Interviewer: The target is a DUF86 domain-containing protein: MWELDYVHPQQGTTSIDNNGYLSAQQEHLDQCELDLAELQRRLSQAPWSRFEQRAAERTLQLLIKSCIGIAKQWSKQVTGKASNEALTAFNRLTDRQLIQVQIPWRKVVGLRNALVHDYLEVDTDIIRDVIASNYHQPLLEFARQGLIALGSVRSEASQ

The starting nanobody, numbered sequentially along its chain, is: QVQLVESGGGLVQAGGSLRLSCAVSGRTSSILSTGWFRQAPGKEREFVATIGRVLGMTLYADSVKGRFTISRDTAKNMVFLQMNSLKIEDTALYYCAVRTNYRRPDATKEESMNYWGQGTQVTVSS

Modelled complex:
Amino acid sequence: MWELDYVHPQQGTTSIDNNGYLSAQQEHLDQCELDLAELQRRLSQAPWSRFEQRAAERTLQLLIKSCIGIAKQWSKQVTGKASNEALTAFNRLTDRQLIQVQIPWRKVVGLRNALVHDYLEVDTDIIRDVIASNYHQPLLEFARQGLIALGSVRSEASQ
Amino acid sequence: QVQLVESGGGLVQAGGSLRLSCAVSGRTSSILSTGWFRQAPGKEREFVATIGRVLGMTLYADSVKGRFTISRDTAKNMVFLQMNSLKIEDTALYYCAVRTNYRRPDATKEESMNYWGQGTQVTVSS
């Protein structure tokens, strides 16, 4: 009965906090990290093929999507207010001093939006630079920090 | 074809702050990332921080996270390293470096850098 636990109406399993969700997100981040590491390794040896370029774009898109989703859940948890907008969620976390302003989230979200809506117009050098320079690592760190934070509140509520 | 000049080094007491500058000139459009590395006497040069040209993403060595901030002024072709809460072990010759070739991955590795400045000395005293 993974999706529901009615022993404690609103706190036994939170609406977004069941063990399945956090485990699935962690596994997804681990796969993103492995895929990006392999793409980085391949780029060091030769220019990417079209398949590798598409894989890099998709994987980065999914990682940023995860960051946005985690930010929305985390900011809702700490402020009590849902956000429809990614930047609002990141700003709320920054205002609470839970994250620092060092990641340029406006540009990162903009990249994801471009990859979703204007795929063929995204400068491929941007994707290669992000992965070749390990600039995806702060995104993974943010996402994992957020999952830990979401899990910690759930643990405290269960105690 | 890229020239790098560091400045801002000096002597500072532990707990103090210092700001390093790197003036970048030449073929700046070829730059993928700009970084800071440091070398203490008798030790290998180690990564400190890097910033990407397009998105401005940053990476830091674990030893400096939370204390150092890399930033840039794109209009002036300047990159800065703000160093706060300095420790004696931060004493080193600090180098600015640029990476211009994406086939050398990992902007945190000195082997990936294509051009280097001359270095500026930072000395932290007790």

Designer: All structures and outcomes here are computed predictions, untested by experiment.

Interviewer: What does p.Ile51Leu do in the binder's CDR2?

Designer: The calculation is indifferent, so the starting design remains the template. Both isomers only graze target Tyr135.

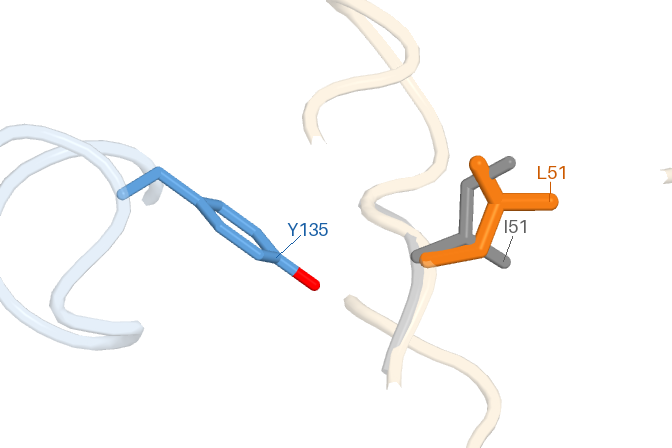
Close-up of p.Ile51Leu, with the old side chain gray, the new one orange and target Tyr135 blue. In every panel, a dashed line is a polar contact in that particular model; the text goes by what most predictions agree on, which may be fewer bonds.

Interviewer: And p.Tyr102Phe, in CDR3?

Designer: It comes out level and is not kept. Either ring rests against target Leu43 and Arg128, suggesting the hydroxyl is dispensable.

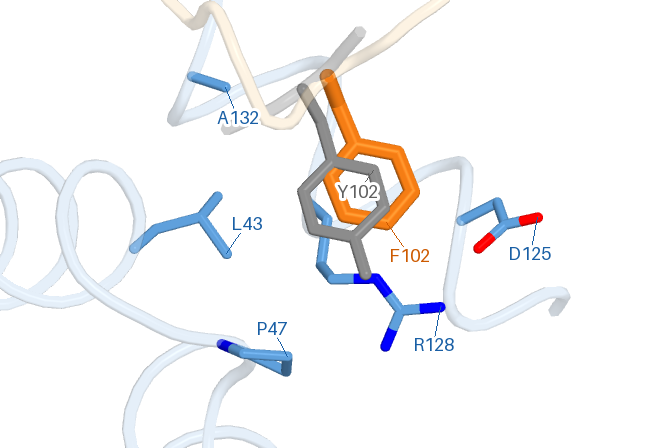
The p.Tyr102Phe site with target Leu43, Arg128 and Ala132.

Interviewer: What about p.Asp106Thr in the same loop?

Designer: This variant is favored and becomes the template. Aspartate hydrogen-bonds to target Asn134, whereas threonine merely brushes target Gln40, Ala132 and Ser133. Binder Arg99 also loses its salt bridge to target Asp129, so the contacts do not explain the gain.

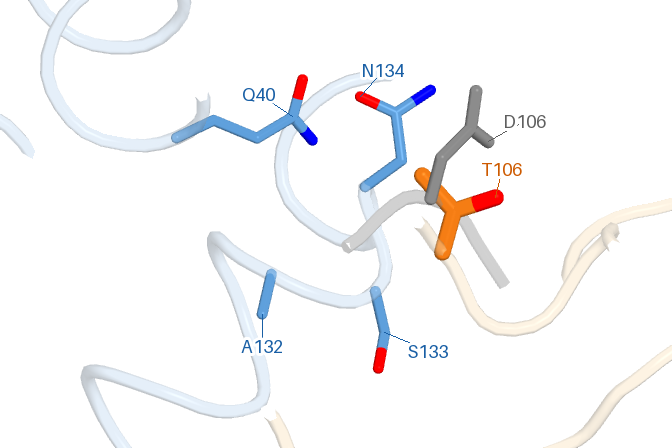
The p.Asp106Thr site with target Gln40, Ala132, Ser133 and Asn134.

Interviewer: How does p.Leu55Gln + p.Leu59Val + p.Tyr102Leu fare?

Designer: It is strongly disfavored. In the template, CDR2's Leu55 lies against target Lys107, and its Leu59 against target Asn134, Tyr135 and Pro138. Binder Tyr102 meets target Leu43, Arg128 and Ala132, hydrogen-bonding to the arginine. The variant cannot be placed reliably, and no single substitution can be blamed.

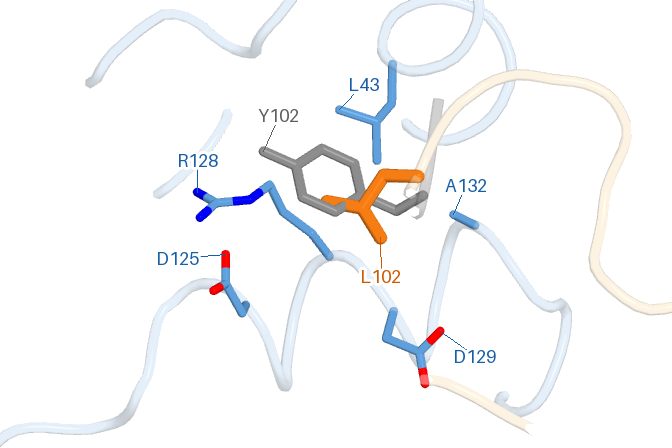
The p.Tyr102Leu substitution laid onto the earlier pose, near target Leu43, Arg128 and Ala132.

Interviewer: What happens with p.Val54Thr in CDR2?

Designer: The calculation disfavors it. Threonine keeps valine's contact with target Ile126, and both it and binder Tyr102 gain hydrogen bonds to target Asp129. Those bonds may not repay the cost of stripping water from polar groups.

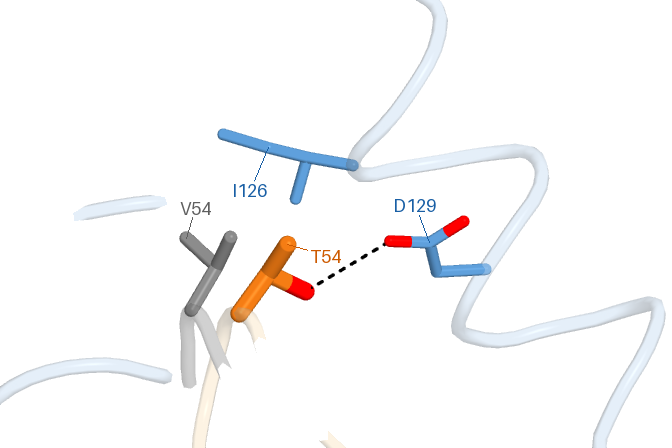
The p.Val54Thr site with target Ile126 and Asp129.

Interviewer: And nearby p.Gly52Leu?

Designer: That is heavily disfavored. Glycine's backbone hydrogen-bonds to target Tyr135, while the leucine variant has no dependable binding arrangement. Such a close approach may leave no room for a bulky side chain.

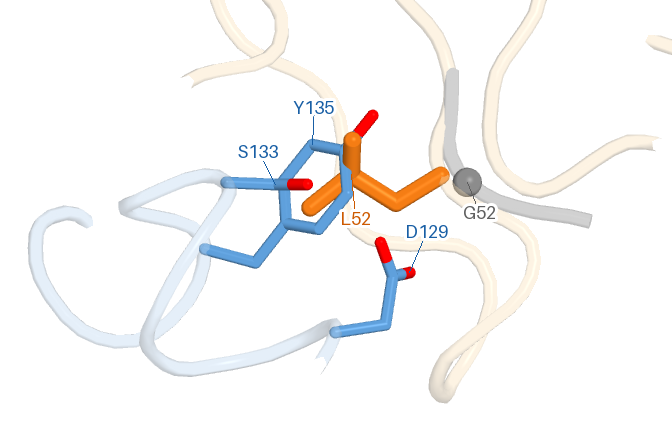
The p.Gly52Leu variant laid onto the earlier pose, near target Asp129, Ser133 and Tyr135.

Interviewer: What does p.Leu59Met do?

Designer: It is strongly disfavored by the calculation. Leucine covers target Asn134, Tyr135 and Pro138, but with methionine the binder's placement becomes uncertain. Both are hydrophobic, so leucine's branched shape may matter.

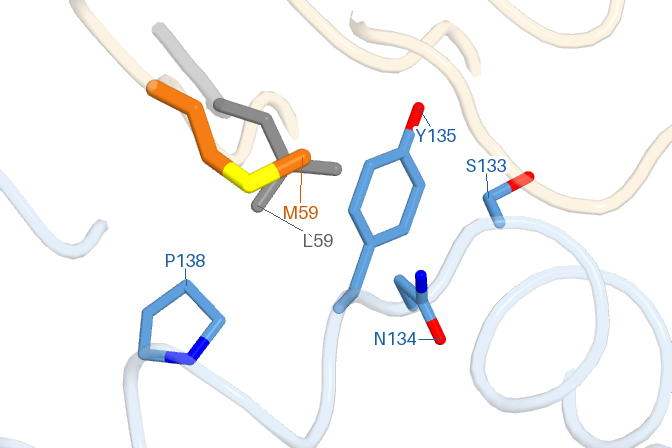
The p.Leu59Met site with target Asn134, Tyr135 and Pro138.

Interviewer: How about p.Arg99Ser in CDR3?

Designer: It is neither favored nor disfavored, so arginine stays. Serine gives up the hydrogen bond to target Ser133 and finds no lasting partner. Elsewhere, binder Leu55 gains packing with target Leu111, while binder Thr50 loses packing with target Tyr135.

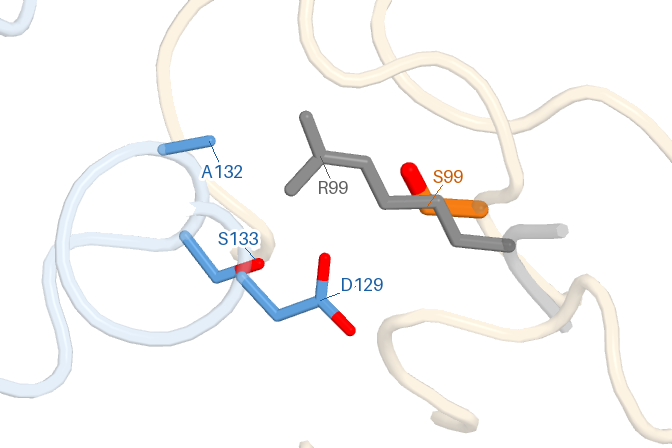
The p.Arg99Ser site with target Asp129, Ala132 and Ser133.

Interviewer: What comes of p.Leu55Asn?

Designer: The calculation sharply disfavors it. Leucine leans on target Lys107, whereas asparagine yields no trustworthy complex. A short polar side chain is probably a poor partner for the hydrocarbon part of that lysine.

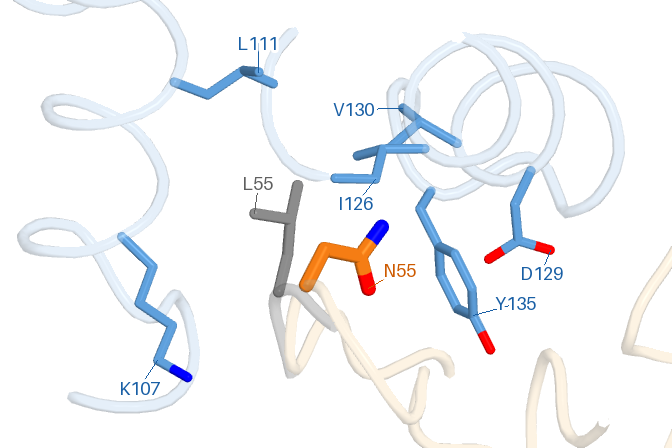
The p.Leu55Asn variant laid onto the earlier pose, near target Lys107, Leu111, Ile126 and Val130.

Interviewer: And p.Thr50Leu + p.Gly52Gln + p.Leu55Phe, all in CDR2?

Designer: The combination is strongly disfavored, with no reliable placement. Binder Thr50 and Gly52 both hydrogen-bond to target Tyr135 in the template, and binder Leu55 meets target Lys107. Losing a hydroxyl and adding bulk could disrupt this patch, though the effects cannot be separated.

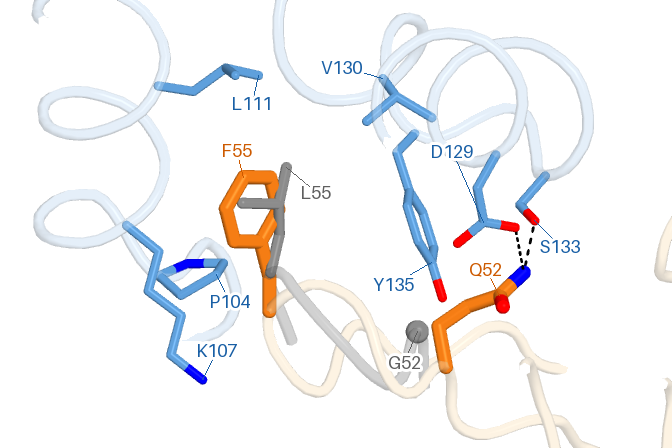
The p.Gly52Gln and p.Leu55Phe sites with target Lys107, Val130 and Tyr135.

Interviewer: What about p.Met57Leu in that loop?

Designer: It is about even, and methionine stays. Methionine spans target Ile103, Pro104, Tyr135, Pro138 and Leu139. Leucine reaches target Pro104, Val108 and Tyr135, while binder Leu55 picks up target Leu111. This hydrophobic patch seems to accept either shape.

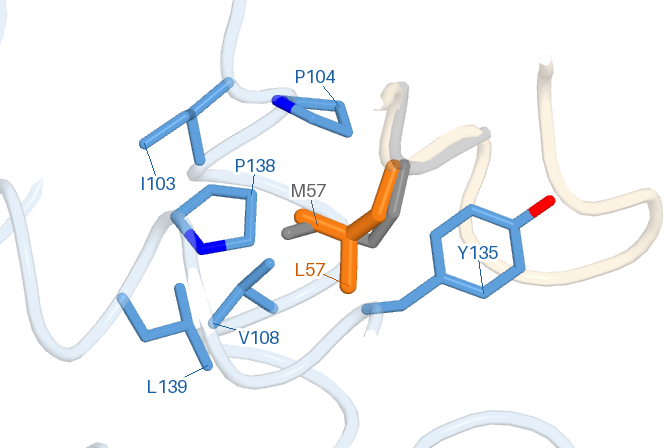
The p.Met57Leu site with target Ile103, Pro104, Val108 and Tyr135.

Interviewer: How does p.Leu32Ile + p.Val54Arg + p.Tyr102Val turn out?

Designer: It is strongly favored and becomes the template. In CDR1, Ile32 settles against target Asp129, which leucine hardly reaches. Binder Arg54 keeps the contact with target Ile126 and adds a salt bridge to target Asp123, a plausible fit for its long stem and positive tip. Binder Val102 still meets target Leu43, Arg128 and Ala132, without tyrosine's hydrogen bond. This variant alone cannot apportion the credit.

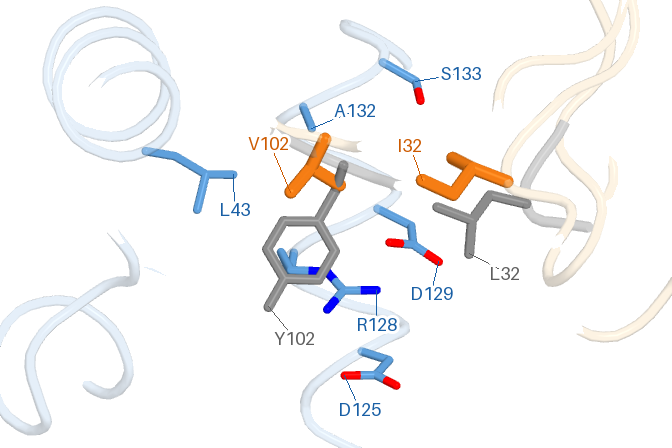
The p.Leu32Ile and p.Tyr102Val sites with target Leu43, Arg128, Asp129 and Ala132.

Interviewer: What follows from p.Ile51Leu + p.Arg54Ile + p.Leu59Met?

Designer: The calculation disfavors it by a wide margin. Binder positions 51 and 59 keep their contacts around target Tyr135. Binder Ile54 still touches target Ile126 but cannot form the salt bridge to target Asp123. Binder Ser33 loses packing with target Tyr135, and binder Leu55 gains it with target Leu111. The missing charge may matter, but p.Leu59Met is also costly alone on an earlier template.

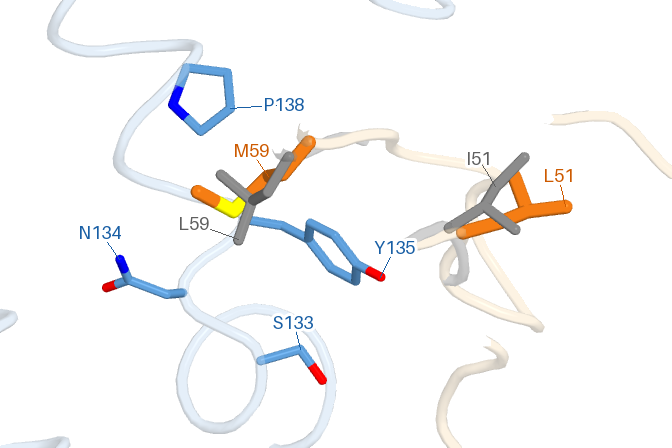
The p.Ile51Leu and p.Leu59Met sites with target Asn134, Tyr135 and Pro138.

Interviewer: And the reversal p.Thr106Asp?

Designer: It is disfavored. Threonine has no persistent contact here, while aspartate hydrogen-bonds to target Asn134 and, backbone to backbone, to target Ala132. Binder Arg99 also gains a bond to target Ser133. Perhaps partly burying the negative charge costs more than these bonds return.

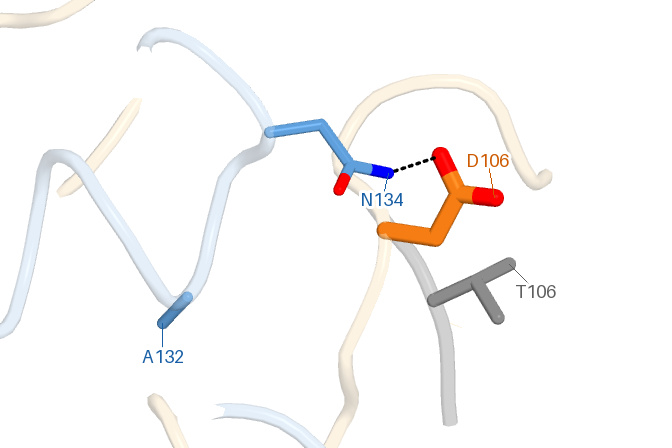
The p.Thr106Asp site with target Ala132 and Asn134.

Interviewer: What does p.Val102Tyr show?

Designer: The calculation has no real preference, so valine stays. Tyrosine keeps valine's partners and adds packing and a hydrogen bond with target Asp129. The earlier triple substitution therefore probably owes its gain to binder position 32, 54 or both.

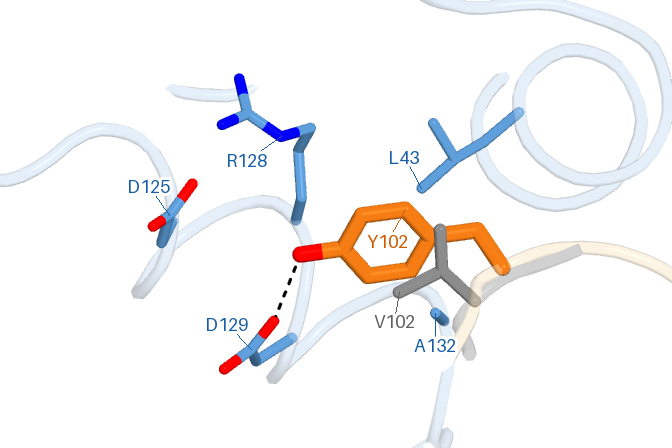
The p.Val102Tyr site with target Leu43, Arg128, Asp129 and Ala132.

Interviewer: How about p.Arg103Ser, next door in CDR3?

Designer: It is favored by the calculation and joins the template. Arginine hydrogen-bonds to the backbone of target Gln45 and rests on target Ala46, whereas serine only skims target Leu43 and Ser44. The contacts offer no clear reason for the improvement.

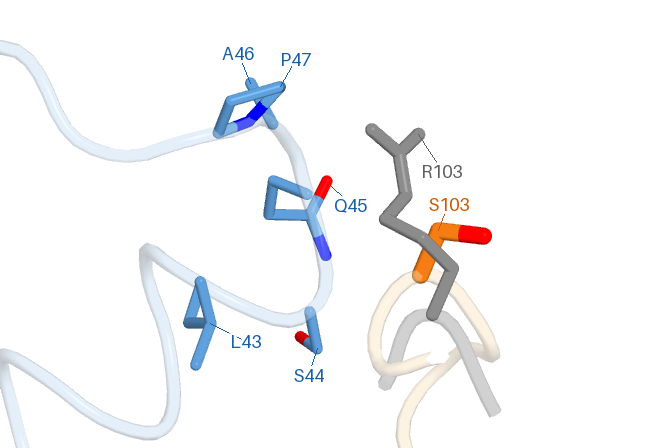
The p.Arg103Ser site with target Leu43, Ser44, Gln45 and Ala46.

Interviewer: And p.Thr106Asp on this template?

Designer: Here it is strongly disfavored, so threonine stays. Aspartate again makes the backbone bond to target Ala132, where threonine has no stable contact. Binder Arg99 trades packing with target Ala132 for a hydrogen bond to target Ser133, and binder Thr50 gains packing with target Tyr135. An unwelcome charge remains a possible explanation.

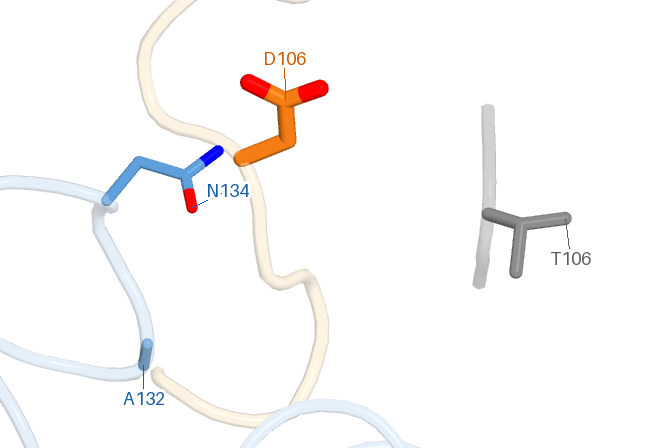
The p.Thr106Asp site with target Ala132 and Asn134, the old binder laid onto the new pose.

Interviewer: Which design comes out best overall?

Designer: The one carrying p.Leu32Ile + p.Val54Arg + p.Tyr102Val + p.Arg103Ser + p.Asp106Thr is strongly favored over the start, with a confidently predicted interface. Its sequence is: QVQLVESGGGLVQAGGSLRLSCAVSGRTSSIISTGWFRQAPGKEREFVATIGRRLGMTLYADSVKGRFTISRDTAKNMVFLQMNSLKIEDTALYYCAVRTNVSRPTATKEESMNYWGQGTQVTVSS

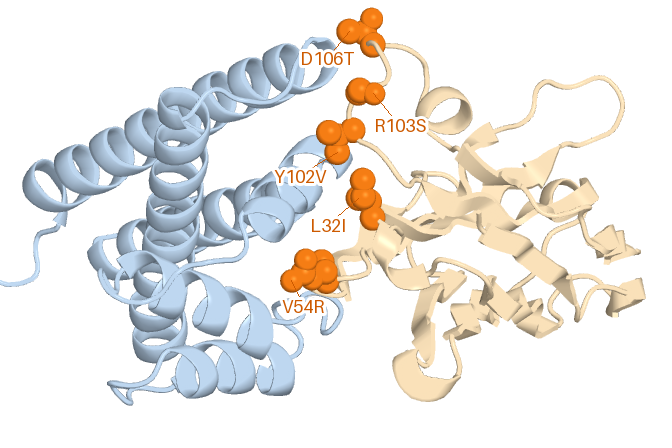
The whole final complex, with the target pale blue, the binder pale orange and side chains differing from the start as orange spheres.

Interviewer: What does this target want from a binder?

Designer: The predictions favor a CDR2 fitted closely around target Tyr135, with hydrogen bonds from binder Thr50 and the backbone at positions 51 and 52. Hydrophobic side chains surround it: binder Leu55, now against target Ile126 and Val130, methionine or leucine at 57, and leucine at 59. Binder Ile32 and Arg54 are favored as part of a combination, with the arginine pairing with target Asp123. In CDR3, position 102 accepts valine or an aromatic ring against target Leu43 and Arg128, while small neutral residues are preferred at binder positions 103 and 106.

The predictions argue against bulk at binder position 52, a polar amide at 55, methionine at 59, threonine at 54 and aspartate at 106. Those last two substitutions both add hydrogen bonds, so extra contacts alone are no reason to expect tighter binding.